Minibinder design against TATA-box-binding protein

The target is TATA-box-binding protein, with this sequence: MSTNKNSLTYIIQNIVVKLELNRDLNLNKIGNCLSNCNYNPNRFPGLFLRIRAPKSVLIMFRSGKIILTGIKIFNDIDSVLEYLIIQLNHDDLLNGTLFKQDFKIKVVNIVITADLNNKIDLDLASLILENAIFEPEVFPGLIYKHYDPVKSTFLIFSTGRLVFTGIDRKEVIEPCLISIGRLLKDRGLFKG

The starting binder has this sequence: MSKKLENKLVVIKKIAMNAFPEVKDALKKAIKKKNIKALKRFLSLFEGVYDIFEDEFDKGDDDD

Predicted complex (target, then binder):
């Protein structure tokens, strides 16, 4: 990966999006009118609305903030939003017609997996990487915050597989992966 | 465990279920064993998400 730009591979596993209406939501009314949702405020303050296509979940809070999670493709944001608008307009659940422009939309996190195809010495990494967290009896991966080119968090496994999160733009994924790969190589942390 | 931590874990399960088998299996194990330290480590991976939704997770529990 670090020296072969044509072999860099990763998978976007989840895109987390904030959808926000500037109004309170009546979660009891929504929960009573929609059959594909679950709302039990004694256990959790938000309402879950499950979507089959694209497979995803909306977590809706009374404040009008909504978490969209479970999609892997950025273009699916519009599809989910369109579905939500149709559902909420059908029974006039918010006292007035909703349009797409009523929502503020922000990608807040992307979860990526990648494989560096080389085993990593996590014990050595925990000794030489500043602020690395590795306690294998608690959690089998090494947690490392990296700031080049942008702040991100890596969960690194000894197999060379990693989970990478904390970014909100697709275009920084590859630069971040190149940067962590170079760091690991330069510090002699690959076992192969 | 605190209600705020429980609420954060409800969200993290939805986010993490799409990750590597290593993350998914480790999260399931931590939940089954009620391993608070491991659960807080999972939550730290998603710090930015929780900052944006901070008020939504607060139900008046102050275990911290």
């Amino acid at each position: 990966m670090s020296t072969n730009k044509n072999s860099l591979t990763y998978i976007i596993q989840n895109i987390v999006v904030k959808l926000e209406l500037n109004r309170d939501l009546n979660l009891n009314k929504i929960g009573n009118c929609l059959s594909n949702c679950n709302y039990n405020p004694n256990r959790f303050p938000g309402l879950f609305l499950r979507i089959r296509a694209p497979k995803s979940v909306l977590i809706m809070f009374r404040s009008g903030k909504i978490i969209l999670t479970g999609i892997k493709i950025f273009n699916d944001i519009d599809s989910v939003l369109e579905y939500l608008i149709i559902q909420l307009n059908h029974d006039d659940l918010l006292n007035g017609t909703l349009f797409k422009q009523d929502f503020k939309i922000k990608v807040v996190n992307i979860v990526i997996t990648a494989d560096l195809n080389n085993k990593i010495d996590l014990d050595l990494a925990s000794l030489i990487l500043e602020n690395a967290i590795f306690e294998p009896e608690v959690f089998p991966g090494l947690i490392y915050k990296h700031y080049d080119p942008v702040k991100s968090t890596f969960l690194i496994f000894s197999t060379g597989r990693l989970v990478f999160t904390g970014i909100d733009r697709k275009e920084v994924i590859e630069p971040c992966l190149i940067s962590i790969g170079r760091l690991l190589k330069d510090r002699g942390l690959f076992k192969g | 465990m605190s209600k705020k931590l429980e609420n954060k874990l409800v969200v993290i399960k939805k986010i993490a279920m799409n990750a590597f088998p290593e993350v998914k299996d480790a999260l399931k194990k931590a939940i089954k064993k009620k391993n608070i330290k491991a659960l807080k480590r999972f939550l730290s991976l998603f710090e930015g998400v929780y900052d944006i939704f901070e008020d939504e997770f607060d139900k008046g529990d102050d275990d911290d």

Every structure and binding outcome here is a prediction, and none has been measured.

The first candidate makes F20W in a binder loop, where Phe20 rests against the target's Val163. Predicted binding stays put, and the starting design remains the incumbent. Trp20 lies against the same valine, which suggests that the site tolerates a larger ring without rewarding it.

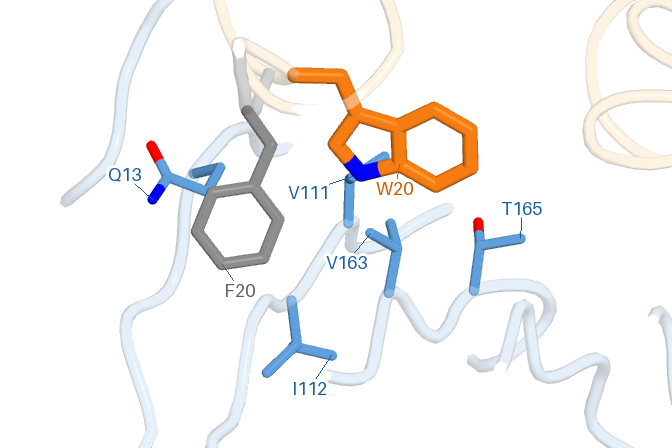
F20W near target Val111, Val163 and Thr165, with the old binder laid onto the new pose; in close-ups the old side chain is gray, the new one orange and target residues blue. In every panel, a dashed line is a polar contact in that particular model; some don't hold up in repeat predictions, and the text doesn't count them.

The next candidate pairs N7L with N35R. Asn7, in the binder's first helix, lies against target Phe44 and Pro45, while its loop residue Asn35 has no lasting contact. Together the edits impair predicted binding and are dropped. The complex cannot be modelled reliably, so there are no new contacts to explain the loss.

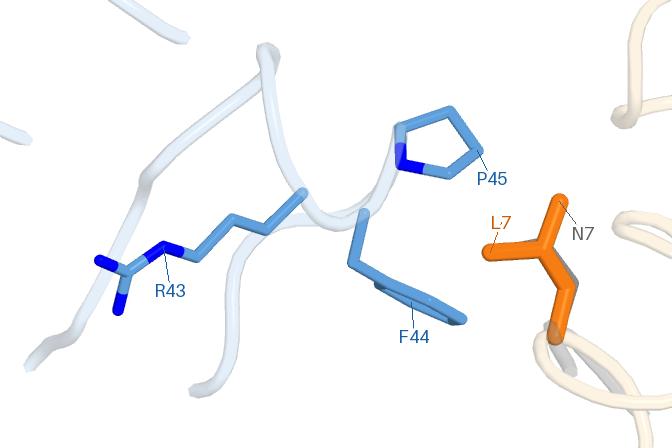
N7L beside target Arg43, Phe44 and Pro45.

N7L is then combined with G60Y. Asn7 again starts against target Phe44 and Pro45, and Gly60, in the binder's tail, makes no regular contact. This variant is predicted to bind better and becomes the incumbent. Leu7 keeps both partners and Tyr60 also reaches Pro45, plausibly covering this nonpolar target loop more fully. Since N7L appears in both a loss and a gain, its companion edit evidently matters, and its own contribution is unknown.

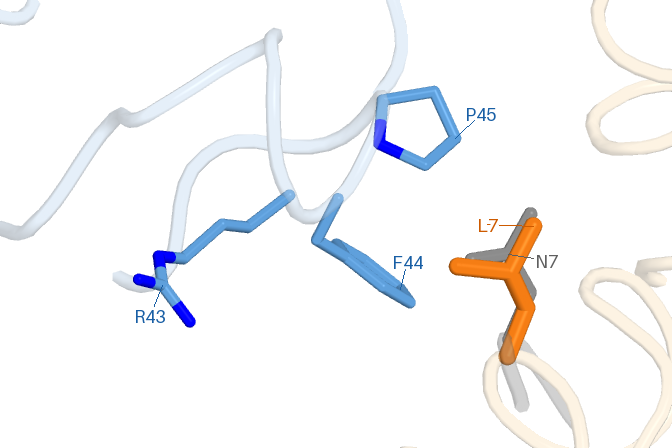
N7L with target residues Arg43, Phe44 and Pro45.

G48N adds a side chain in the binder's third helix, where Gly48 has no consistent partner. Introducing it increases predicted affinity, and it is carried forward. Asn48 hydrogen-bonds to the backbone of target Val108 and to Asn109, against which it also rests. A short amide seems well suited to the polar groups along this strand, and as a lone edit it can take the credit.

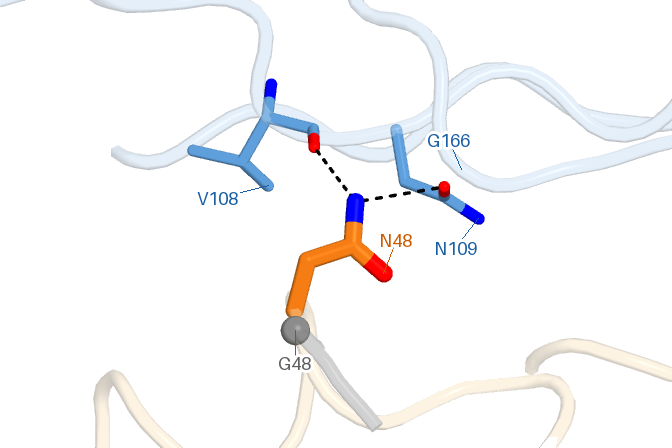
G48N beside target Val108, Asn109 and Gly166.

A26I and D55E come together. The binder's Ala26, in the second helix, touches target Pro140, and its Asp55 forms a salt bridge with target Lys65. Against the incumbent, the computed result is worse, so neither is kept. Ile26 adds target Phe139 and Phe157 to its contacts, and Glu55 retains the bridge. These contacts do not explain the decline.

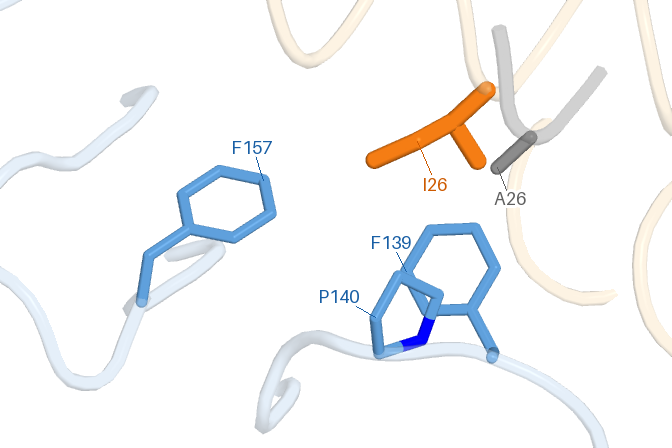
A26I among target Phe139, Pro140 and Phe157.

The next candidate carries K3D, N35L and F53W. In the binder, Lys3 hydrogen-bonds to the backbone of target Arg43, Asn35 grazes Val138, and Phe53 sits against Phe61 and Ile67. Predicted binding goes down sharply, and the incumbent stands. Asp3 and Leu35 find no stable partners, while Trp53 keeps both of the old ones. The lost hydrogen bond or the bulkier ring could contribute, but the edits cannot be separated.

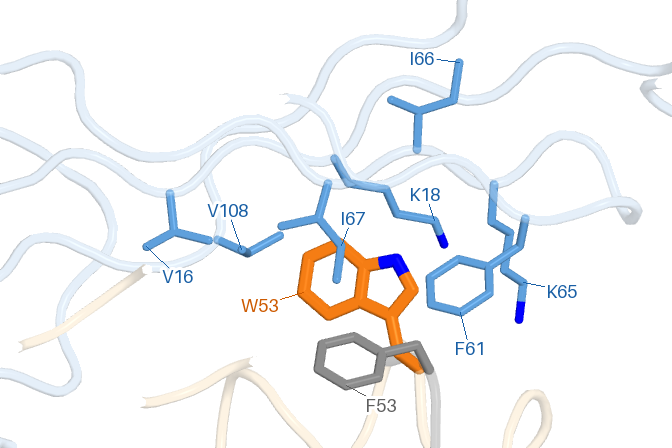
F53W near target Lys18, Phe61, Lys65 and Ile67.

E56D shortens the binder's Glu56, which leans on target Phe61 and hydrogen-bonds to Ser63. The edit impairs modelled binding and is discarded. Asp56 keeps both interactions, so no missing contact accounts for this. The longer glutamate may simply reach those partners with better geometry.

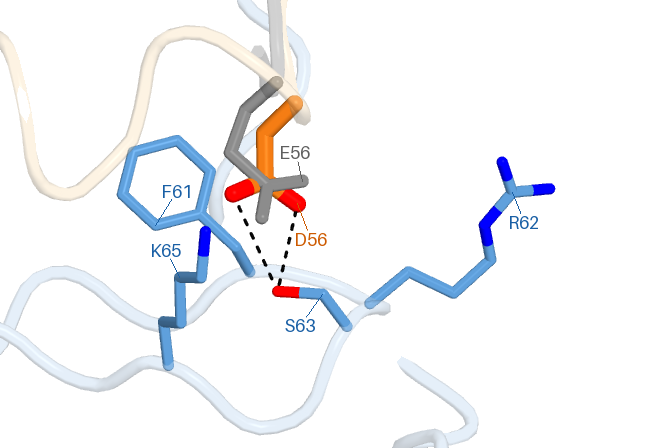
E56D beside target Phe61, Ser63 and Lys65.

A19S puts a hydroxyl on the binder's Ala19, a loop residue touching target Gln13. The variant is predicted to bind about as well, and the incumbent is unchanged. Ser19 only brushes target Val111, so the choice between these two small side chains appears to matter little.

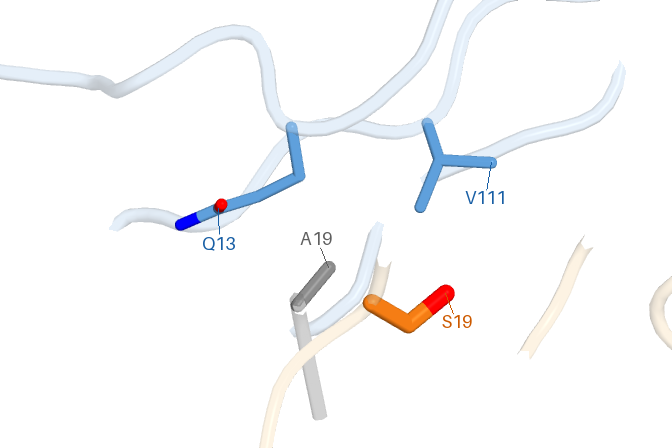
A19S near target Gln13 and Val111.

I15K and L45M alter two nonpolar binder residues. Ile15 lies on target Val16 and Thr69 and hydrogen-bonds to Asn14 through the backbone, while Leu45 meets Ile143 and Leu155. Introducing the pair greatly decreases predicted affinity, and both are dropped. No trustworthy binding arrangement emerges. Burying a lysine charge against the target's sheet is a plausible cost, though the methionine may share the blame.

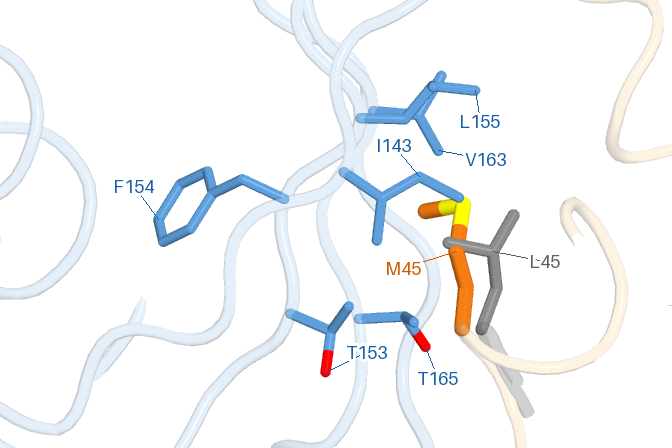
L45M near target Ile143, Leu155 and Val163.

V10F, R41F and E56K follow. The binder's Val10 touches target Phe44 and Phe48. Its Arg41 lies along Ile133, Phe139 and Ile143 and pairs with Glu135, and its Glu56 meets Phe61 and Ser63. The prediction is far worse than for the incumbent, which stays. The placement of this variant is too uncertain to read contacts from. Phenylalanine cannot replace Arg41's salt bridge, and Lys56 would bring positive charge near target Lys65, but neither explanation is tested alone.

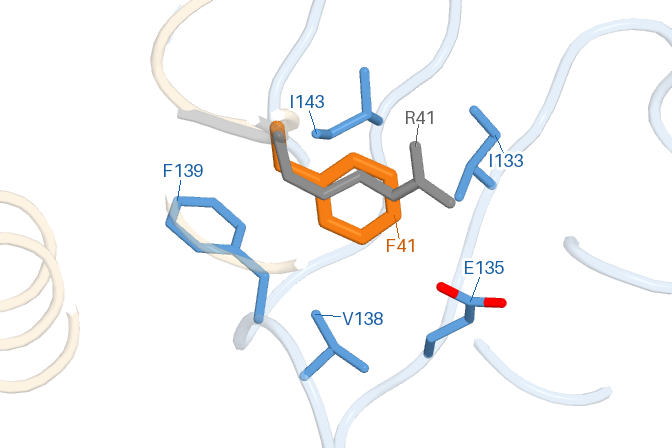
R41F near target Ile133, Glu135, Phe139 and Ile143, with the variant laid onto the earlier design's pose.

Another candidate combines I15H, F20K and F46N. The binder's Ile15 contacts target Asn14, Val16 and Thr69, Phe20 rests on Val163, and Phe46 skims Asn109, Val111 and Thr165. Predicted binding drops steeply, and the edits are set aside. His15 hydrogen-bonds to Thr69 but loses the backbone bond to Asn14, Lys20 ends up near the like charge of target Arg161, and Asn46 holds no contact. Making these nonpolar positions polar probably suits the largely nonpolar sheet poorly.

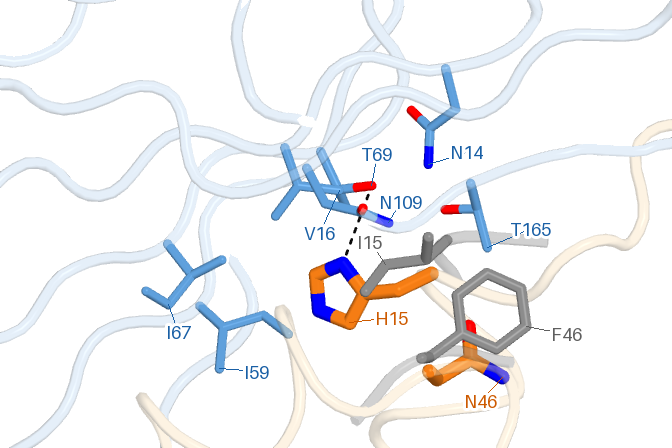
I15H and F46N near target Asn14, Val16, Thr69, Asn109 and Thr165.

V49N is tried alongside E56D. The binder's Val49 touches target Asn109, and Glu56 again starts at Phe61 and Ser63. The pair impairs predicted binding and is not kept. Asp56 holds the same partners, and Asn49 gains a hydrogen bond to Asn109 while the binder's Asn48 loses its own, which looks like a trade. E56D was already unfavorable alone, so V49N need not be at fault.

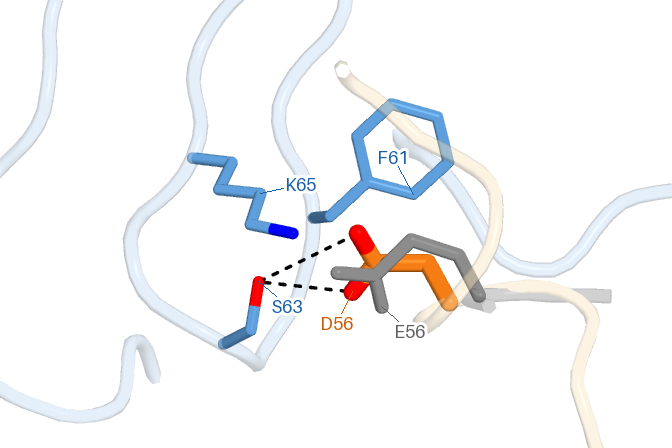
E56D with target residues Phe61, Ser63 and Lys65.

K14E and I52E introduce two acids. The binder's Lys14 rests on target Phe48 and, in the starting design, sat close to Arg50. Its Ile52 touches Lys18, Ile67 and Val108, with a backbone hydrogen bond to Lys65. The variant is predicted to bind better and takes over as incumbent. Glu14 forms a salt bridge with Arg50 while lying on Phe48 and Val57, and Glu52 bridges to Lys18 and Lys106 while staying on Val108. Both plausibly complement the target's positive charge without giving up much nonpolar contact, though their shares are unknown.

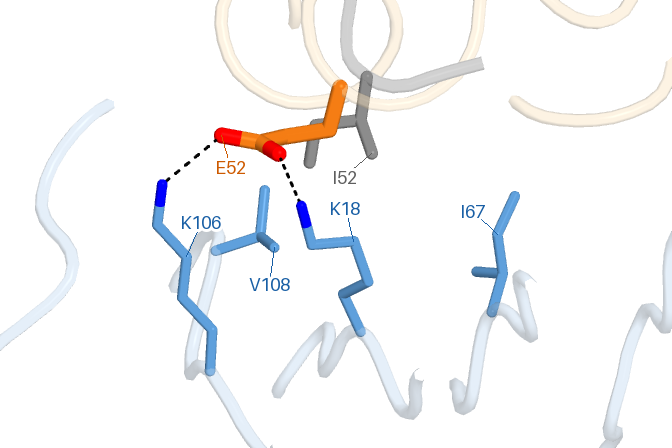
I52E among target Lys18, Ile67, Lys106 and Val108.

E14S, A26S and L45I come next. The binder's Glu14 engages target Phe48, Val57 and Arg50, Ala26 now touches Phe139, and Leu45 meets Ile143 and Leu155. Introducing the edits decreases predicted affinity by a wide margin, so none is retained. Ser14 loses the salt bridge and makes only glancing contacts, Ser26 just grazes Pro140, and Ile45 keeps only Leu155. The missing charge pair and the thinner packing are both likely costs.

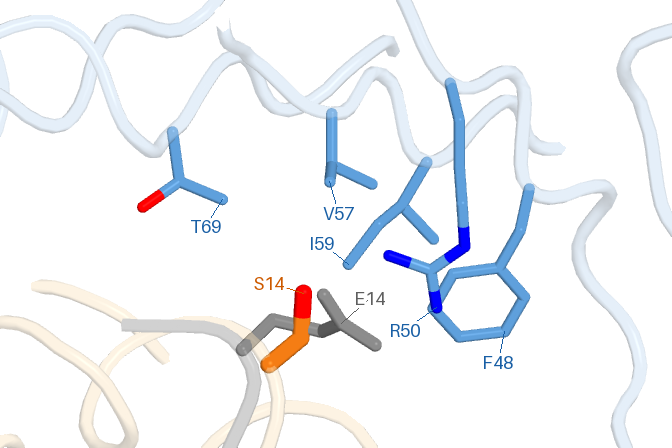
E14S near target Phe48, Arg50, Val57 and Ile59.

K3Q is paired with V23R. The binder's Lys3 hydrogen-bonds to the backbone of target Arg43, and Val23 nestles against Phe157 and Val163. The computed comparison comes out worse, leaving the incumbent in place. Gln3 has no regular partner, and Arg23 lies on Pro140 and Phe157 with no salt bridge. The binder's Phe20 also loses contact with target Thr113 and Leu162, so the long, charged side chain may unsettle this nonpolar patch.

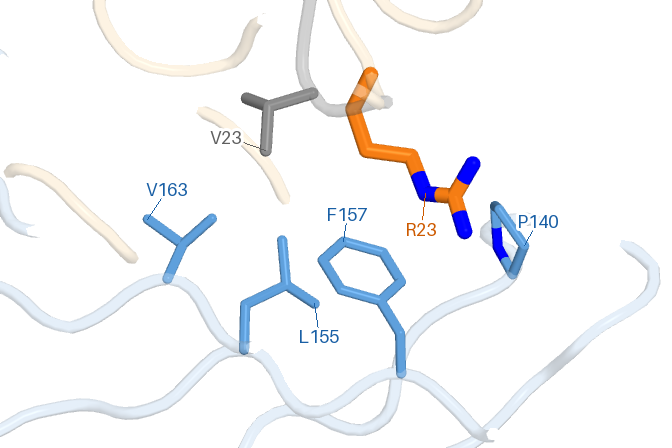
V23R among target Pro140, Leu155, Phe157 and Val163.

F46L and F57P replace two rings in the binder's third helix. Phe46 lightly touches target Asn109, Val111 and Thr165, while Phe57 lies against Phe44, Pro45 and Phe61. Predicted binding goes down heavily, and both edits are dropped. Leu46 only brushes Asn109, Pro57 only brushes Pro45, and the binder's Leu45 comes away from Ile143 and Leu155. Proline removes an aromatic contact and tends to disrupt helices, making it the likelier cause, though it is not isolated.

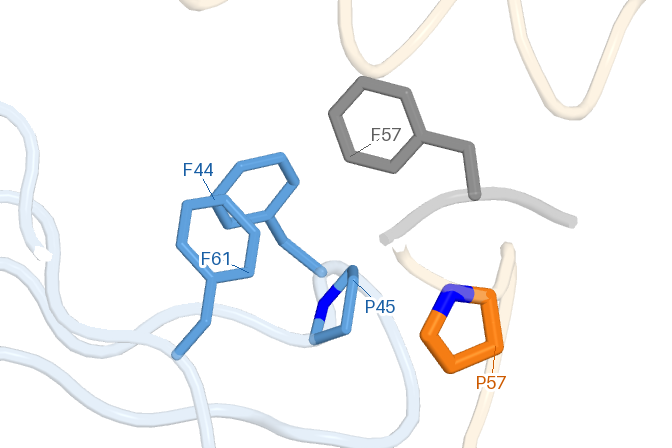
F57P beside target Phe44, Pro45 and Phe61.

V10E, I15L and D64Q are made together. The binder's Val10 touches target Phe44 and Phe48, Ile15 lies on Val16 with its backbone bond to Asn14, and the terminal Asp64 has no settled contact. The edits improve predicted binding and give a new incumbent. Glu10 forms a salt bridge with target Arg43 and stays against Phe44, Leu15 keeps the old contacts and picks up Thr69, and Gln64 remains free. The charge pair and the leucine's fit are plausible sources of the gain. The binder's Lys3 loses its hydrogen bond here, so that bond appears dispensable.

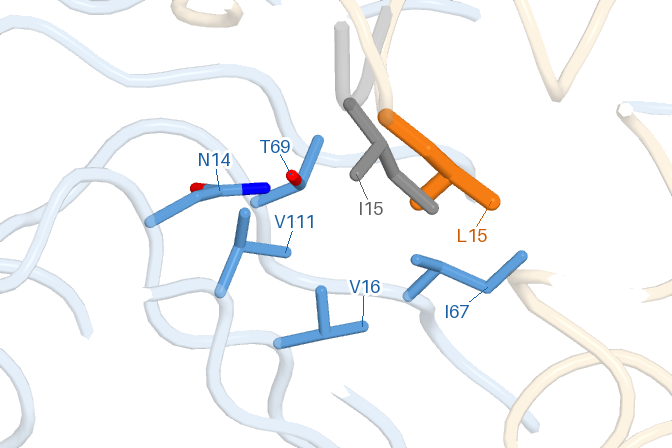
I15L near target Asn14, Val16, Ile67 and Thr69.

L15H, E22R and V23L form the next candidate. The binder's Leu15 contacts target Asn14, Val16 and Thr69, Glu22 leans on Phe157, and Val23 touches Phe139 and Phe157. The variant is predicted to bind much worse and is not adopted. His15 keeps its contacts and adds a hydrogen bond to Thr69, but Arg22 has no lasting partner and Leu23 only skims Leu155 and Val163. Losing hold of Phe157 may be the cost, and Arg22 could be repelled by target Arg161, which paired with Glu22 in the starting design.

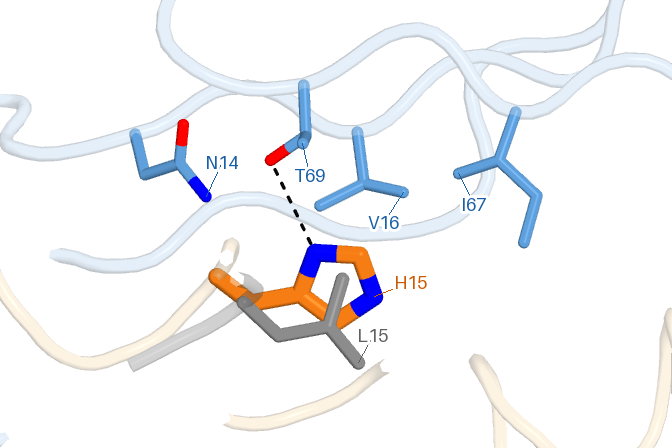
L15H near target Asn14, Val16, Ile67 and Thr69.

The best design overall carries N7L, V10E, K14E, I15L, G48N, I52E, G60Y and D64Q. It is predicted to bind far better than the start, with a confidently modelled interface, and has this sequence: MSKKLELKLEVIKELAMNAFPEVKDALKKAIKKKNIKALKRFLSLFENVYDEFEDEFDKYDDDQ

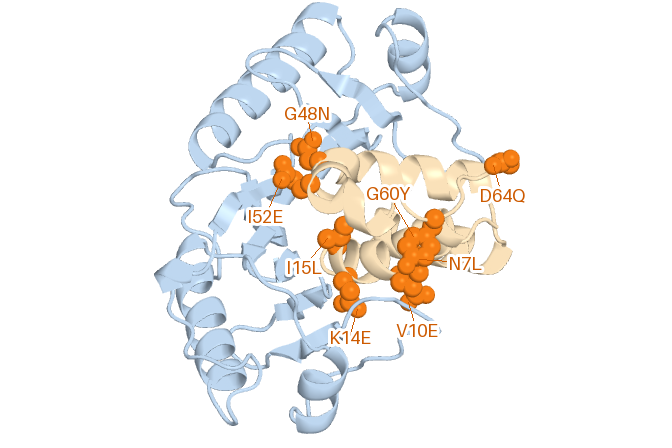
The whole final complex, with the target pale blue, the binder pale orange and side chains that differ from the start as orange spheres.

The predictions favor a binder that covers the target's nonpolar sheet and loops while meeting nearby charges with opposite ones. On the binder, Leu7, Val11 and Tyr60 cover the loop at target Phe44 and Pro45, and Leu15 lies on Val16 and Thr69. Binder Phe20, Val23 and Phe42 serve the patch around target Phe139, Phe157 and Val163, with Leu45 on Leu155 and Phe53 on Phe61 and Ile67. These positions appear to want aliphatic or aromatic side chains of about the present size.

The favored polar residues have specific partners. Binder glutamates at 10, 14 and 52 pair with target Arg43, Arg50, and Lys18 with Lys106, respectively, while binder Arg41 answers the acidic Glu135. The clearest single-edit evidence favors asparagine over glycine at binder position 48, where it finally bonds to the backbone of target Gly166, and glutamate over aspartate at 56.

The predictions argue against lysine or histidine at binder position 15, positive charges at 20, 22, 23 or 56, removing the charge at 14 or 41, replacing Leu45, and proline at 57. These warnings all come from combined edits, so each is provisional. Extra bulk or an extra contact alone is no assurance of better predicted binding.